# A nanobody against a DUF4189 protein, side chain by side chain

The surface this nanobody covers is made of a helix, a nearby strand and short stretches of loop, with small hydrophobic side chains lying among polar, charged and aromatic ones. It belongs to a DUF4189 domain-containing protein from an unclassified Shimia, and the sequence shown may be just one domain. All structures and outcomes here come from computation, with no affinity measured.

Target: MRFIKPMLGLILLVQASASRAGDCGYEACWGAVAIGPNGAWGYSHSQQSESEARLSVRSACEDDCNVIETFYNACGVLAEASNGGWGFGTADTTARAAETALEYCDGYGSNCEVRVWVCSK

Starting nanobody: EVQLVESGGGLVQAGGSLRLSCVASGITISRSFMAWYRQPPGNERDWVATINDGETDYADSVKGRFTVSRDNAKNTLYLQMNSLEPEDTATYYCWDLNRRIWGQGTLVTVSS

Backbone model:
């Protein structure tokens, strides 16, 4: 006789990211930023889902971007170094997102510059 | 050489309006990430607004009262400040996010 113990339910503790209703009319206003090796860049915002934001930014980049980062109800920034290193930041303001992106980028290369940003709220 | 020069500061009564200008040389601002910061007396610099090609972002304390814009033909960034409050008293700086270059600043004093 085999007993099947009830599986201990995994309670996913959703960490409280600031989940506020977006100005775009969705609960989560998805955005994306992207950069590529030949100076390509793109952004998308006000998308219903992460997958739609990713598809939209891939289209905006004409498939020339190889770094894509998504976010919702926030601002996102990609910075890029002269050697191709990069950093991503997300925050409720472009200033804070840019600080984070540049800080990470500075850890991987030199002459870091913001390449693209968007807010999706 | 990249240079940013702010102007348009002055003394204004609470509830009044001012427009600040930042004239850029050595860059074409239509393609730059530009921002306004301010430094209240005795305090650190605080972010005010950011602009790129067609998107803007604002600090909560100035939303609905301040508007950042640019005139590409004049290579000039503007900050329109309406409904000014004494708490808006500060030296205002233009900032190029890409090059990390500050202007010299222009003082705004809002009297009650």
């Amino acid at each position: 006789m085999r007993f099947i113990k009830p599986m201990l339910g995994l309670i996913l503790l959703v960490q409280a990211s600031a989940s506020r209703a977006g100005d775009c009319g969705y609960e989560a206003c998805w955005g994306a930023v992207a950069i590529g090796p030949n100076g390509a860049w793109g952004y998308s915002h006000s998308q219903q889902s992460e997958s739609e934001a990713r598809l939209s930014v891939r289209s905006a980049c004409e498939d020339d971007c190889n770094v894509i980062e998504t976010f919702y109800n926030a601002c996102g920034v990609l910075a890029e170094a002269s050697n191709g290193g990069w950093g991503f930041g997300t925050a409720d303001t472009t200033a804070r997102a840019a600080e984070t992106a540049l800080e990470y980028c500075d850890g991987y290369g030199s002459n870091c510059e913001v390449r693209v940003w968007v807010c999706s709220k | 050489e990249v240079q940013l020069v702010e102007s348009g500061g002055g003394l204004v009564q609470a509830g009044g309006s001012l427009r600040l200008s930042c004239v850029a040389s050595g860059i074409t601002i239509s393609r730059s990430f530009m921002a306004w910061y301010r430094q209240p007396p005795g305090n650190e610099r605080d972010w005010v607004a950011t602009i790129n090609d067609g998107e803007t972002d604002y600090a909560d304390s100035v939303k609905g009262r301040f508007t950042v814009s640019r005139d590409n033909a004049k290579n000039t960034l503007y900050l329109q400040m309406n409904s000014l409050e004494p708490e808006d008293t500060a030296t205002y700086y233009c900032w190029d996010l890409n090059r990390r270059i500050w202007g010299q600043g222009t003082l705004v004093t809002v009297s009650s």

Residues are numbered sequentially along each chain, rather than by an antibody scheme. Every mutation is in the binder, and each variant is made from the running best and compared with it. At first that is the starting nanobody, which the prediction cannot place reliably on the target.

## CDR3 and the target's strand

The first variant, p.Arg99Lys, makes no appreciable predicted difference. It trades one long, positive side chain for another, and neither version settles into a credible pose. With no contacts to interpret, the starting design stays.

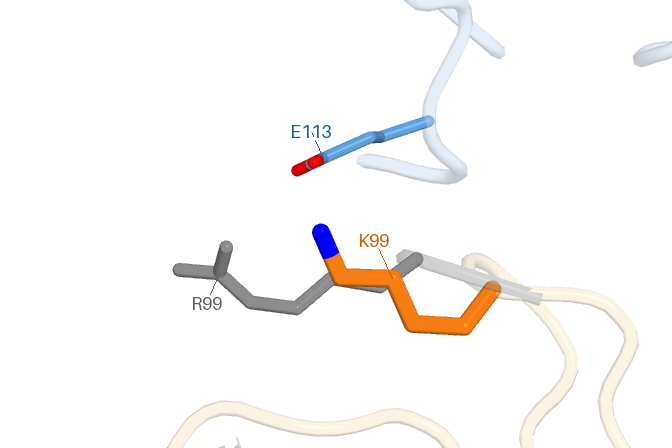
The binder's p.Arg99Lys near target Glu113, with the old side chain in gray, the new one in orange and target residues in blue. Throughout, dashed lines are the polar contacts of just the one model drawn; only those that persist from model to model count as bonds in the text.

Next, p.Leu97Phe + p.Asn98Ser brings a predicted gain and becomes the running best. The binder now has a defined position: Phe97 rests against the target's Ala98 and Val114, while Ser98 hydrogen-bonds to the Val114 backbone. A broad ring suits these small hydrophobic residues, and a short polar side chain suits an exposed backbone, but the credit cannot be divided between them.

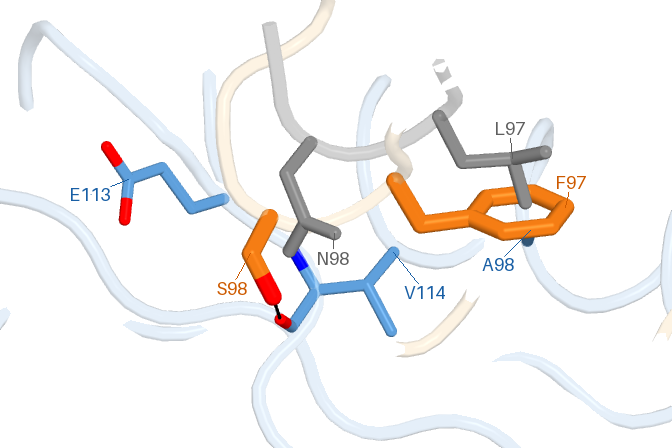
The p.Leu97Phe + p.Asn98Ser pair with target Ala98, Glu113 and Val114.

## CDR2 and CDR1 around target Thr94 and Trp117

With p.Asp57Glu, the prediction stays about level and the running best is unchanged. The binder's Asp57 lies against target Thr94, hydrogen-bonding to its side chain and backbone. The longer glutamate preserves all this, touches target Thr93 and forms a salt bridge with target Lys121, while binder Phe33 also meets Thr94. Extra contacts need not make a better design.

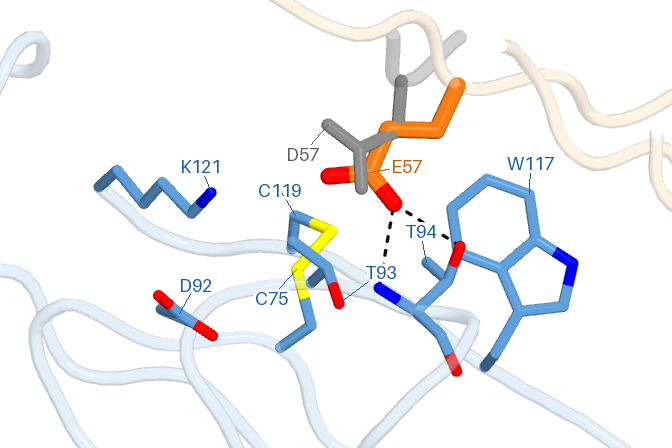
The p.Asp57Glu mutation among target residues including Thr93, Thr94 and Lys121.

At the same position, p.Asp57Val gives a predicted loss. The binder no longer has a dependable pose. Valine's side chain cannot form hydrogen bonds, so giving up aspartate's hold on target Thr94 is a likely cause.

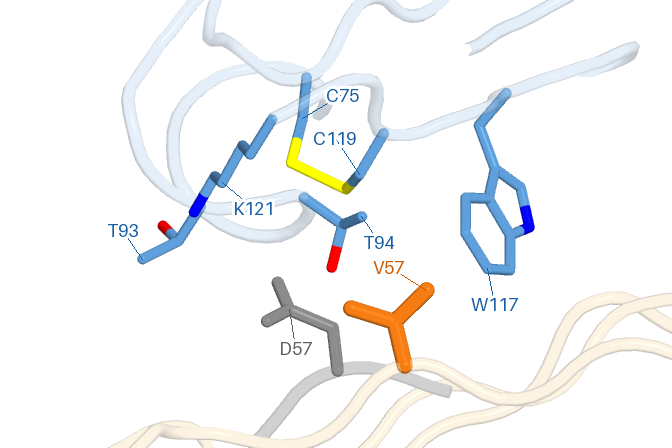
The p.Asp57Val mutation with target Thr93, Thr94, Trp117 and Lys121.

The p.Asn52Gly variant produces a large predicted gain and takes over as the running best. Binder Asn52 had leaned on target Trp117 and hydrogen-bonded to its backbone, whereas glycine hardly grazes it. The contacts alone do not explain this result. Removing the side chain may relieve crowding, or let CDR2 adopt a shape that fits better.

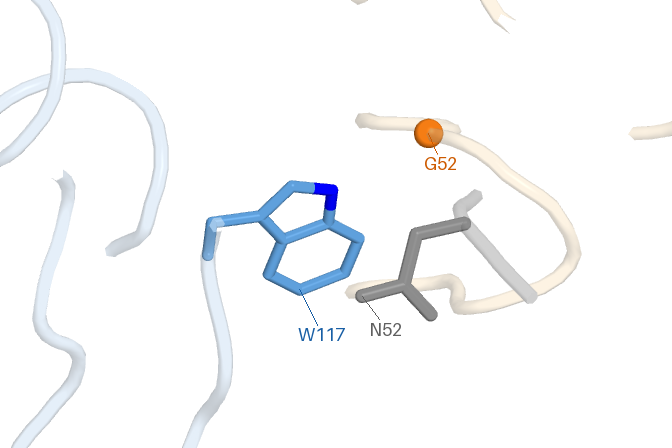
The p.Asn52Gly mutation beside target Trp117.

Combining p.Phe33Tyr + p.Glu55Leu has a neutral predicted effect, and neither is retained. In CDR1, Tyr33 keeps phenylalanine's contacts with target Ala98, Val114 and Trp117, and adds a hydrogen bond to the target's Thr94 backbone. In CDR2, Leu55 touches target Tyr43 as well as Trp117, glutamate's partner. Both mutations could be harmless, or their effects could cancel.

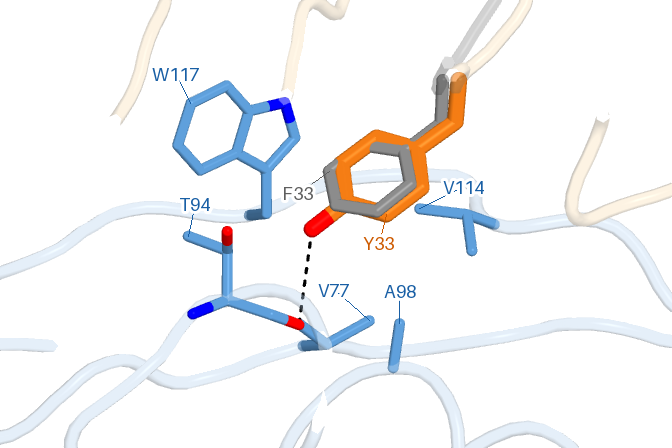
The p.Phe33Tyr mutation with target Thr94, Ala98, Val114 and Trp117.

A large predicted loss follows p.Asp57Asn. Asparagine is close to aspartate in size and still touches target Thr94, along with Trp117, but the hydrogen bonds to Thr94 disappear. Since glutamate is tolerated while valine and asparagine are not, the negatively charged carboxylate seems to matter more than length.

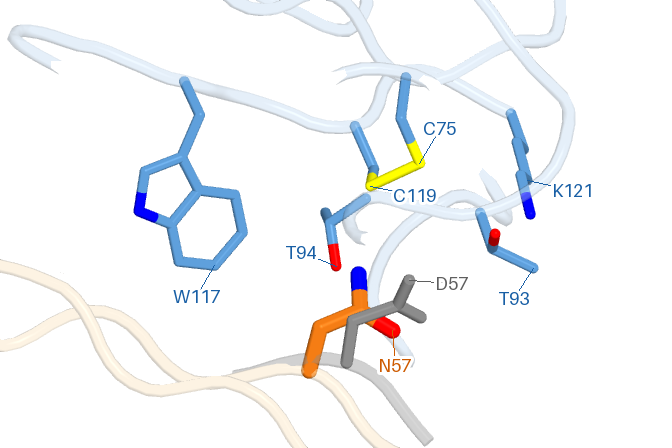
The p.Asp57Asn mutation near target Thr94, Trp117 and Lys121.

## Between the target's helix and its aromatic residues

For p.Ile51Val + p.Phe97Ile, the outcome is a predicted loss. Binder position 51 goes from no persistent contact to merely brushing target Trp117. Phe97, which now covers the target's Ala95, Ala98 and Leu102, gives way to an isoleucine that only skims Ala98, Leu102 and Val114. Thinner coverage of the helix may be responsible, though the mutations are not separated. A new salt bridge from binder Arg99 to target Glu113 does not rescue the pair.

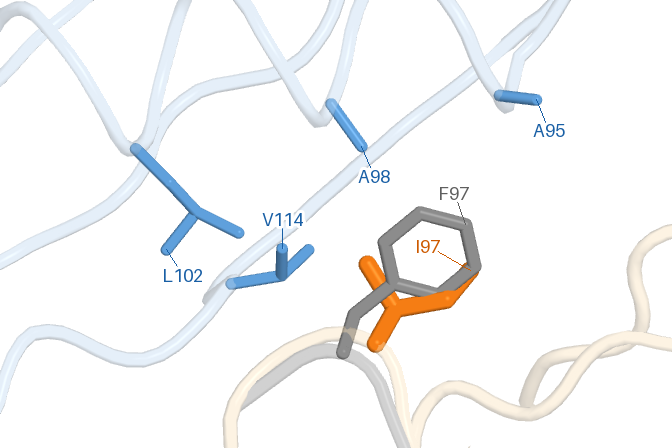
The p.Phe97Ile mutation facing target Ala95, Ala98, Leu102 and Val114.

The p.Phe33Trp mutation causes a large predicted loss. Tryptophan still meets target Val114 and Trp117, but loses phenylalanine's contact with target Ala98. Its fused rings may be too bulky to sit well between helix and strand.

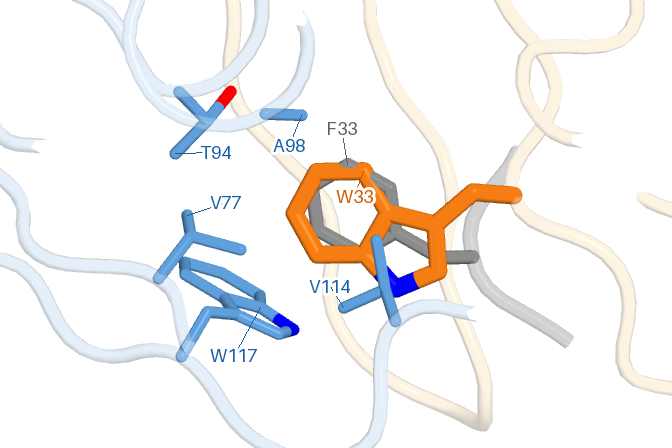
The p.Phe33Trp mutation among target Ala98, Val114 and Trp117.

On its own, p.Glu55Leu yields a predicted gain and joins the running best. Where glutamate touched only target Trp117, leucine also reaches target Tyr43. A hydrophobic side chain can plausibly cover these rings without the cost of shielding a charge from water. The result also suggests that binder Tyr33 cancelled this benefit earlier, despite its added hydrogen bond.

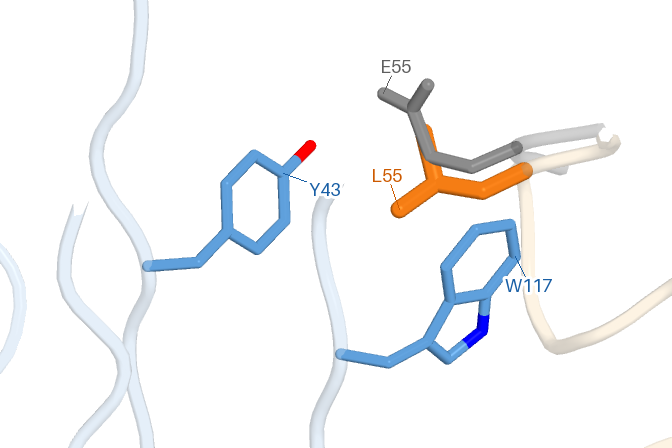
The p.Glu55Leu mutation beside target Tyr43 and Trp117.

The pairing p.Leu55Ile + p.Phe97Val leads to a large predicted loss. Ile55 still contacts target Tyr43 and Trp117, but Val97 touches only target Val114, leaving the helix residues that phenylalanine covered. Binder Phe33 picks up a contact with target Arg115. The retreat from the helix is the most visible change, although either mutation could contribute.

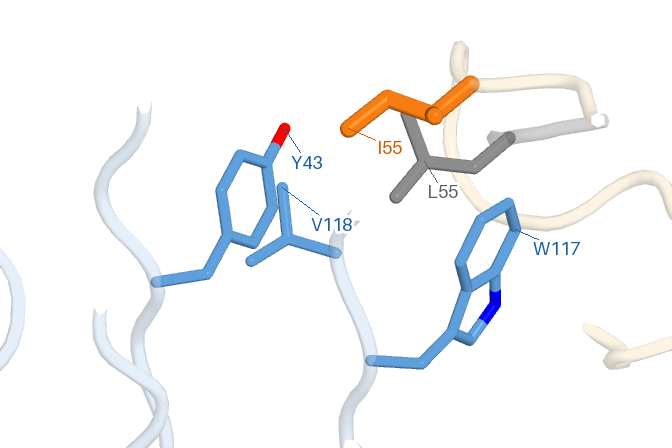
The p.Leu55Ile mutation with target Tyr43, Trp117 and Val118.

At the same two positions, p.Leu55Lys + p.Phe97Gly comes out roughly even in the prediction and is not carried forward. Lys55 keeps leucine's aromatic partners, reaches target Val118 and hydrogen-bonds to the Trp117 backbone. Gly97 gives up the helix contacts but makes a backbone-to-backbone hydrogen bond with target Val114.

The surroundings shift too: binder Arg31, Phe33 and Thr50 meet target Trp41, Thr94 and Trp117 respectively, while binder Ser98 leaves target Glu113. The ring at position 97 is therefore dispensable in this combination, perhaps because the new contacts compensate.

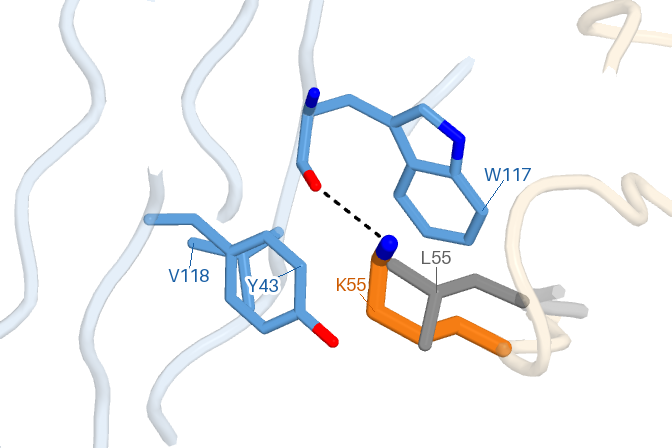
The p.Leu55Lys mutation with target Tyr43, Trp117 and Val118.

## CDR1's edge and the CDR3 loop

No real predicted change comes from p.Ser30Glu, so the running best stands. Neither serine nor glutamate makes lasting contact with the target, which probably explains why the added charge matters so little.

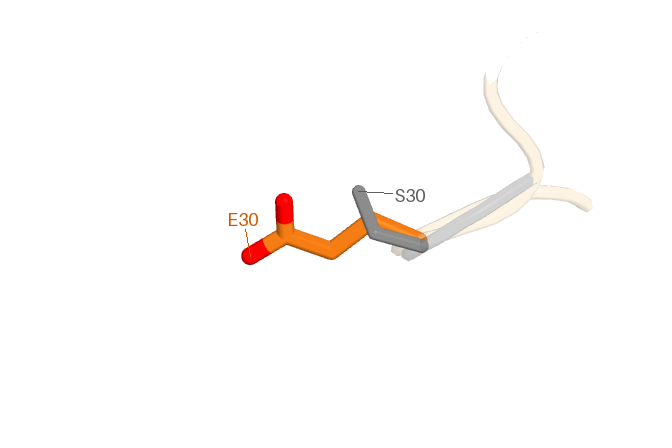
The p.Ser30Glu mutation, with the old binder laid onto the new pose and no target residue close enough to draw.

Together, p.Ser98Gly + p.Arg100Phe incur a large predicted loss. Beforehand, binder Ser98 touches target Glu113, and binder Arg100 lies along target Leu102 while forming a salt bridge with target Asp106. Afterwards there is no trustworthy pose. Phenylalanine cannot replace that charge pairing and glycine may loosen the loop, so either could be to blame.

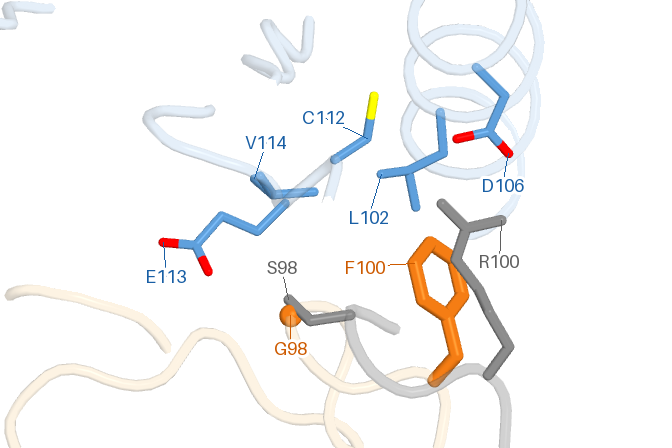
The p.Ser98Gly + p.Arg100Phe pair near target Leu102, Asp106, Glu113 and Val114.

## The helix start and the strand opposite

The p.Thr50Ile variant shows a predicted loss. Binder Thr50 both touches and hydrogen-bonds to target Thr94. Isoleucine extends the packing to target Ala95 but has no hydroxyl, and binder Asp57 also loses its bond to the Thr94 backbone. Although binder Phe33 gains a contact with Thr94, nonpolar packing appears to be a poor trade for these polar interactions.

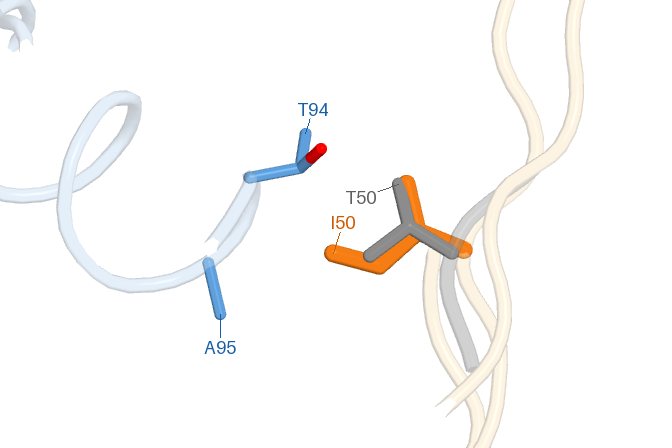
The p.Thr50Ile mutation beside target Thr94 and Ala95.

Taken alone, p.Leu55Ile registers a predicted loss. Isoleucine keeps target Trp117 but here misses target Tyr43. It did reach Tyr43 alongside binder Val97, so that contact is unlikely to be the whole story, and branching close to the backbone may simply fit this position less well. The larger loss for that earlier pair suggests Val97 carried a cost of its own.

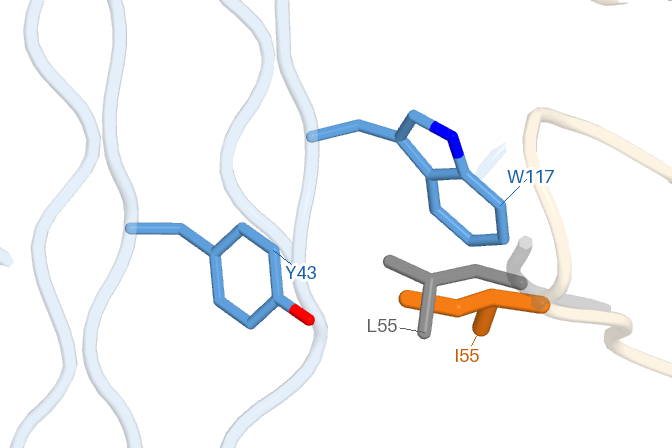
The p.Leu55Ile mutation beside target Tyr43 and Trp117.

With p.Phe33Leu + p.Arg99Lys comes a predicted gain, and both enter the running best. Leu33 contacts target Val114 and Trp117, just as Phe33 did by this stage, with less bulk. Lys99 forms a salt bridge with target Glu113, where arginine had no consistent partner.

Elsewhere, binder Tyr37 hydrogen-bonds to target Glu99, and the backbone of binder Asp53 bonds to target Trp117. Binder Leu55 trades target Tyr43 for Thr94, which binder Thr50 releases. The smaller leucine may let the nanobody settle differently, but neither mutation is tested alone in this background.

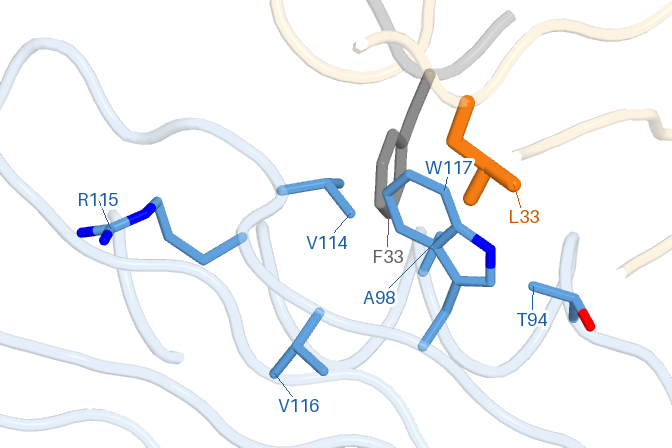
The p.Phe33Leu mutation among target residues including Ala98, Val114 and Trp117.

The combination p.Leu55Asp + p.Ser98Asn results in a predicted loss and is dropped. Binder Leu55 spans target Thr94, Trp117 and Cys119, while aspartate touches only Trp117. Asn98 preserves serine's contact with target Glu113 and its hydrogen bond to the Val114 backbone. Binder Thr50 and Asp57 recover hydrogen bonds to Thr94, but the Asp53 backbone bond and Lys99 salt bridge vanish. A short, charged side chain at position 55 is the likelier culprit, given the similar contacts at 98, though this remains an inference.

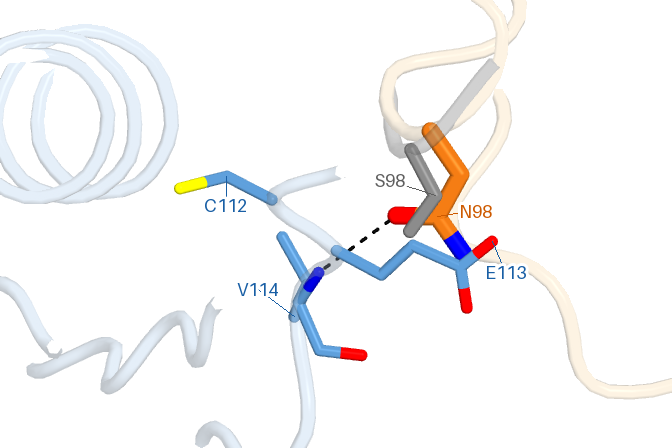
The p.Ser98Asn mutation with target Cys112, Glu113 and Val114.

## The whole interface

The best design overall carries p.Phe33Leu + p.Asn52Gly + p.Glu55Leu + p.Leu97Phe + p.Asn98Ser + p.Arg99Lys. It represents a large predicted gain over the start, with a confidently modelled interface.

Final nanobody: EVQLVESGGGLVQAGGSLRLSCVASGITISRSLMAWYRQPPGNERDWVATIGDGLTDYADSVKGRFTVSRDNAKNTLYLQMNSLEPEDTATYYCWDFSKRIWGQGTLVTVSS

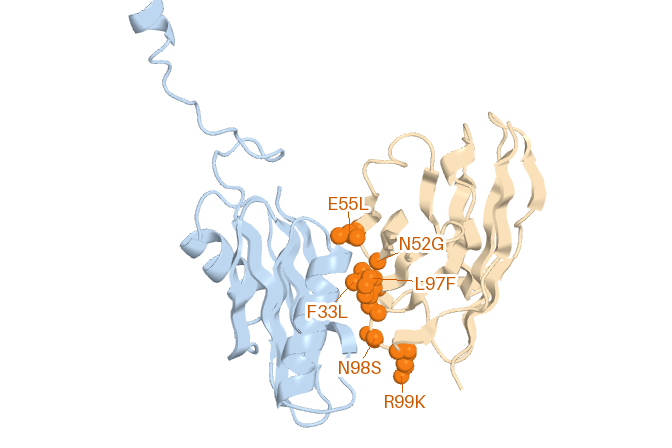
The whole final complex, with the target in pale blue, the binder in pale orange and side chains that differ from the start as orange spheres.

The predictions favor well-fitted hydrophobic side chains over this target's helix and strand. On the binder, that means leucine at 33 against target Val114 and Trp117, leucine at 55 across Thr94, Trp117 and Cys119, and phenylalanine at 97 over Ala95 and Ala98. The framework's Trp47 adds cover over target Thr93 and Ala95, and glycine is preferred to asparagine at binder position 52.

Polar partners complete the modelled fit. Binder Ser98 hydrogen-bonds to the target's Val114 backbone, Tyr37 to target Glu99, and the Asp53 backbone to target Trp117. Positive side chains at binder positions 99 and 100 meet target Glu113 and Asp106. An acid at 57 and threonine at 50 are favored where tested, although neither is among the final design's main contacts.

The predictions discourage tryptophan at binder position 33, isoleucine at 50 or 55, and valine or asparagine at 57. With less certainty, because these come from paired mutations, they also argue against aspartate at 55, isoleucine or valine at 97, and replacing Ser98 and Arg100 with glycine and phenylalanine.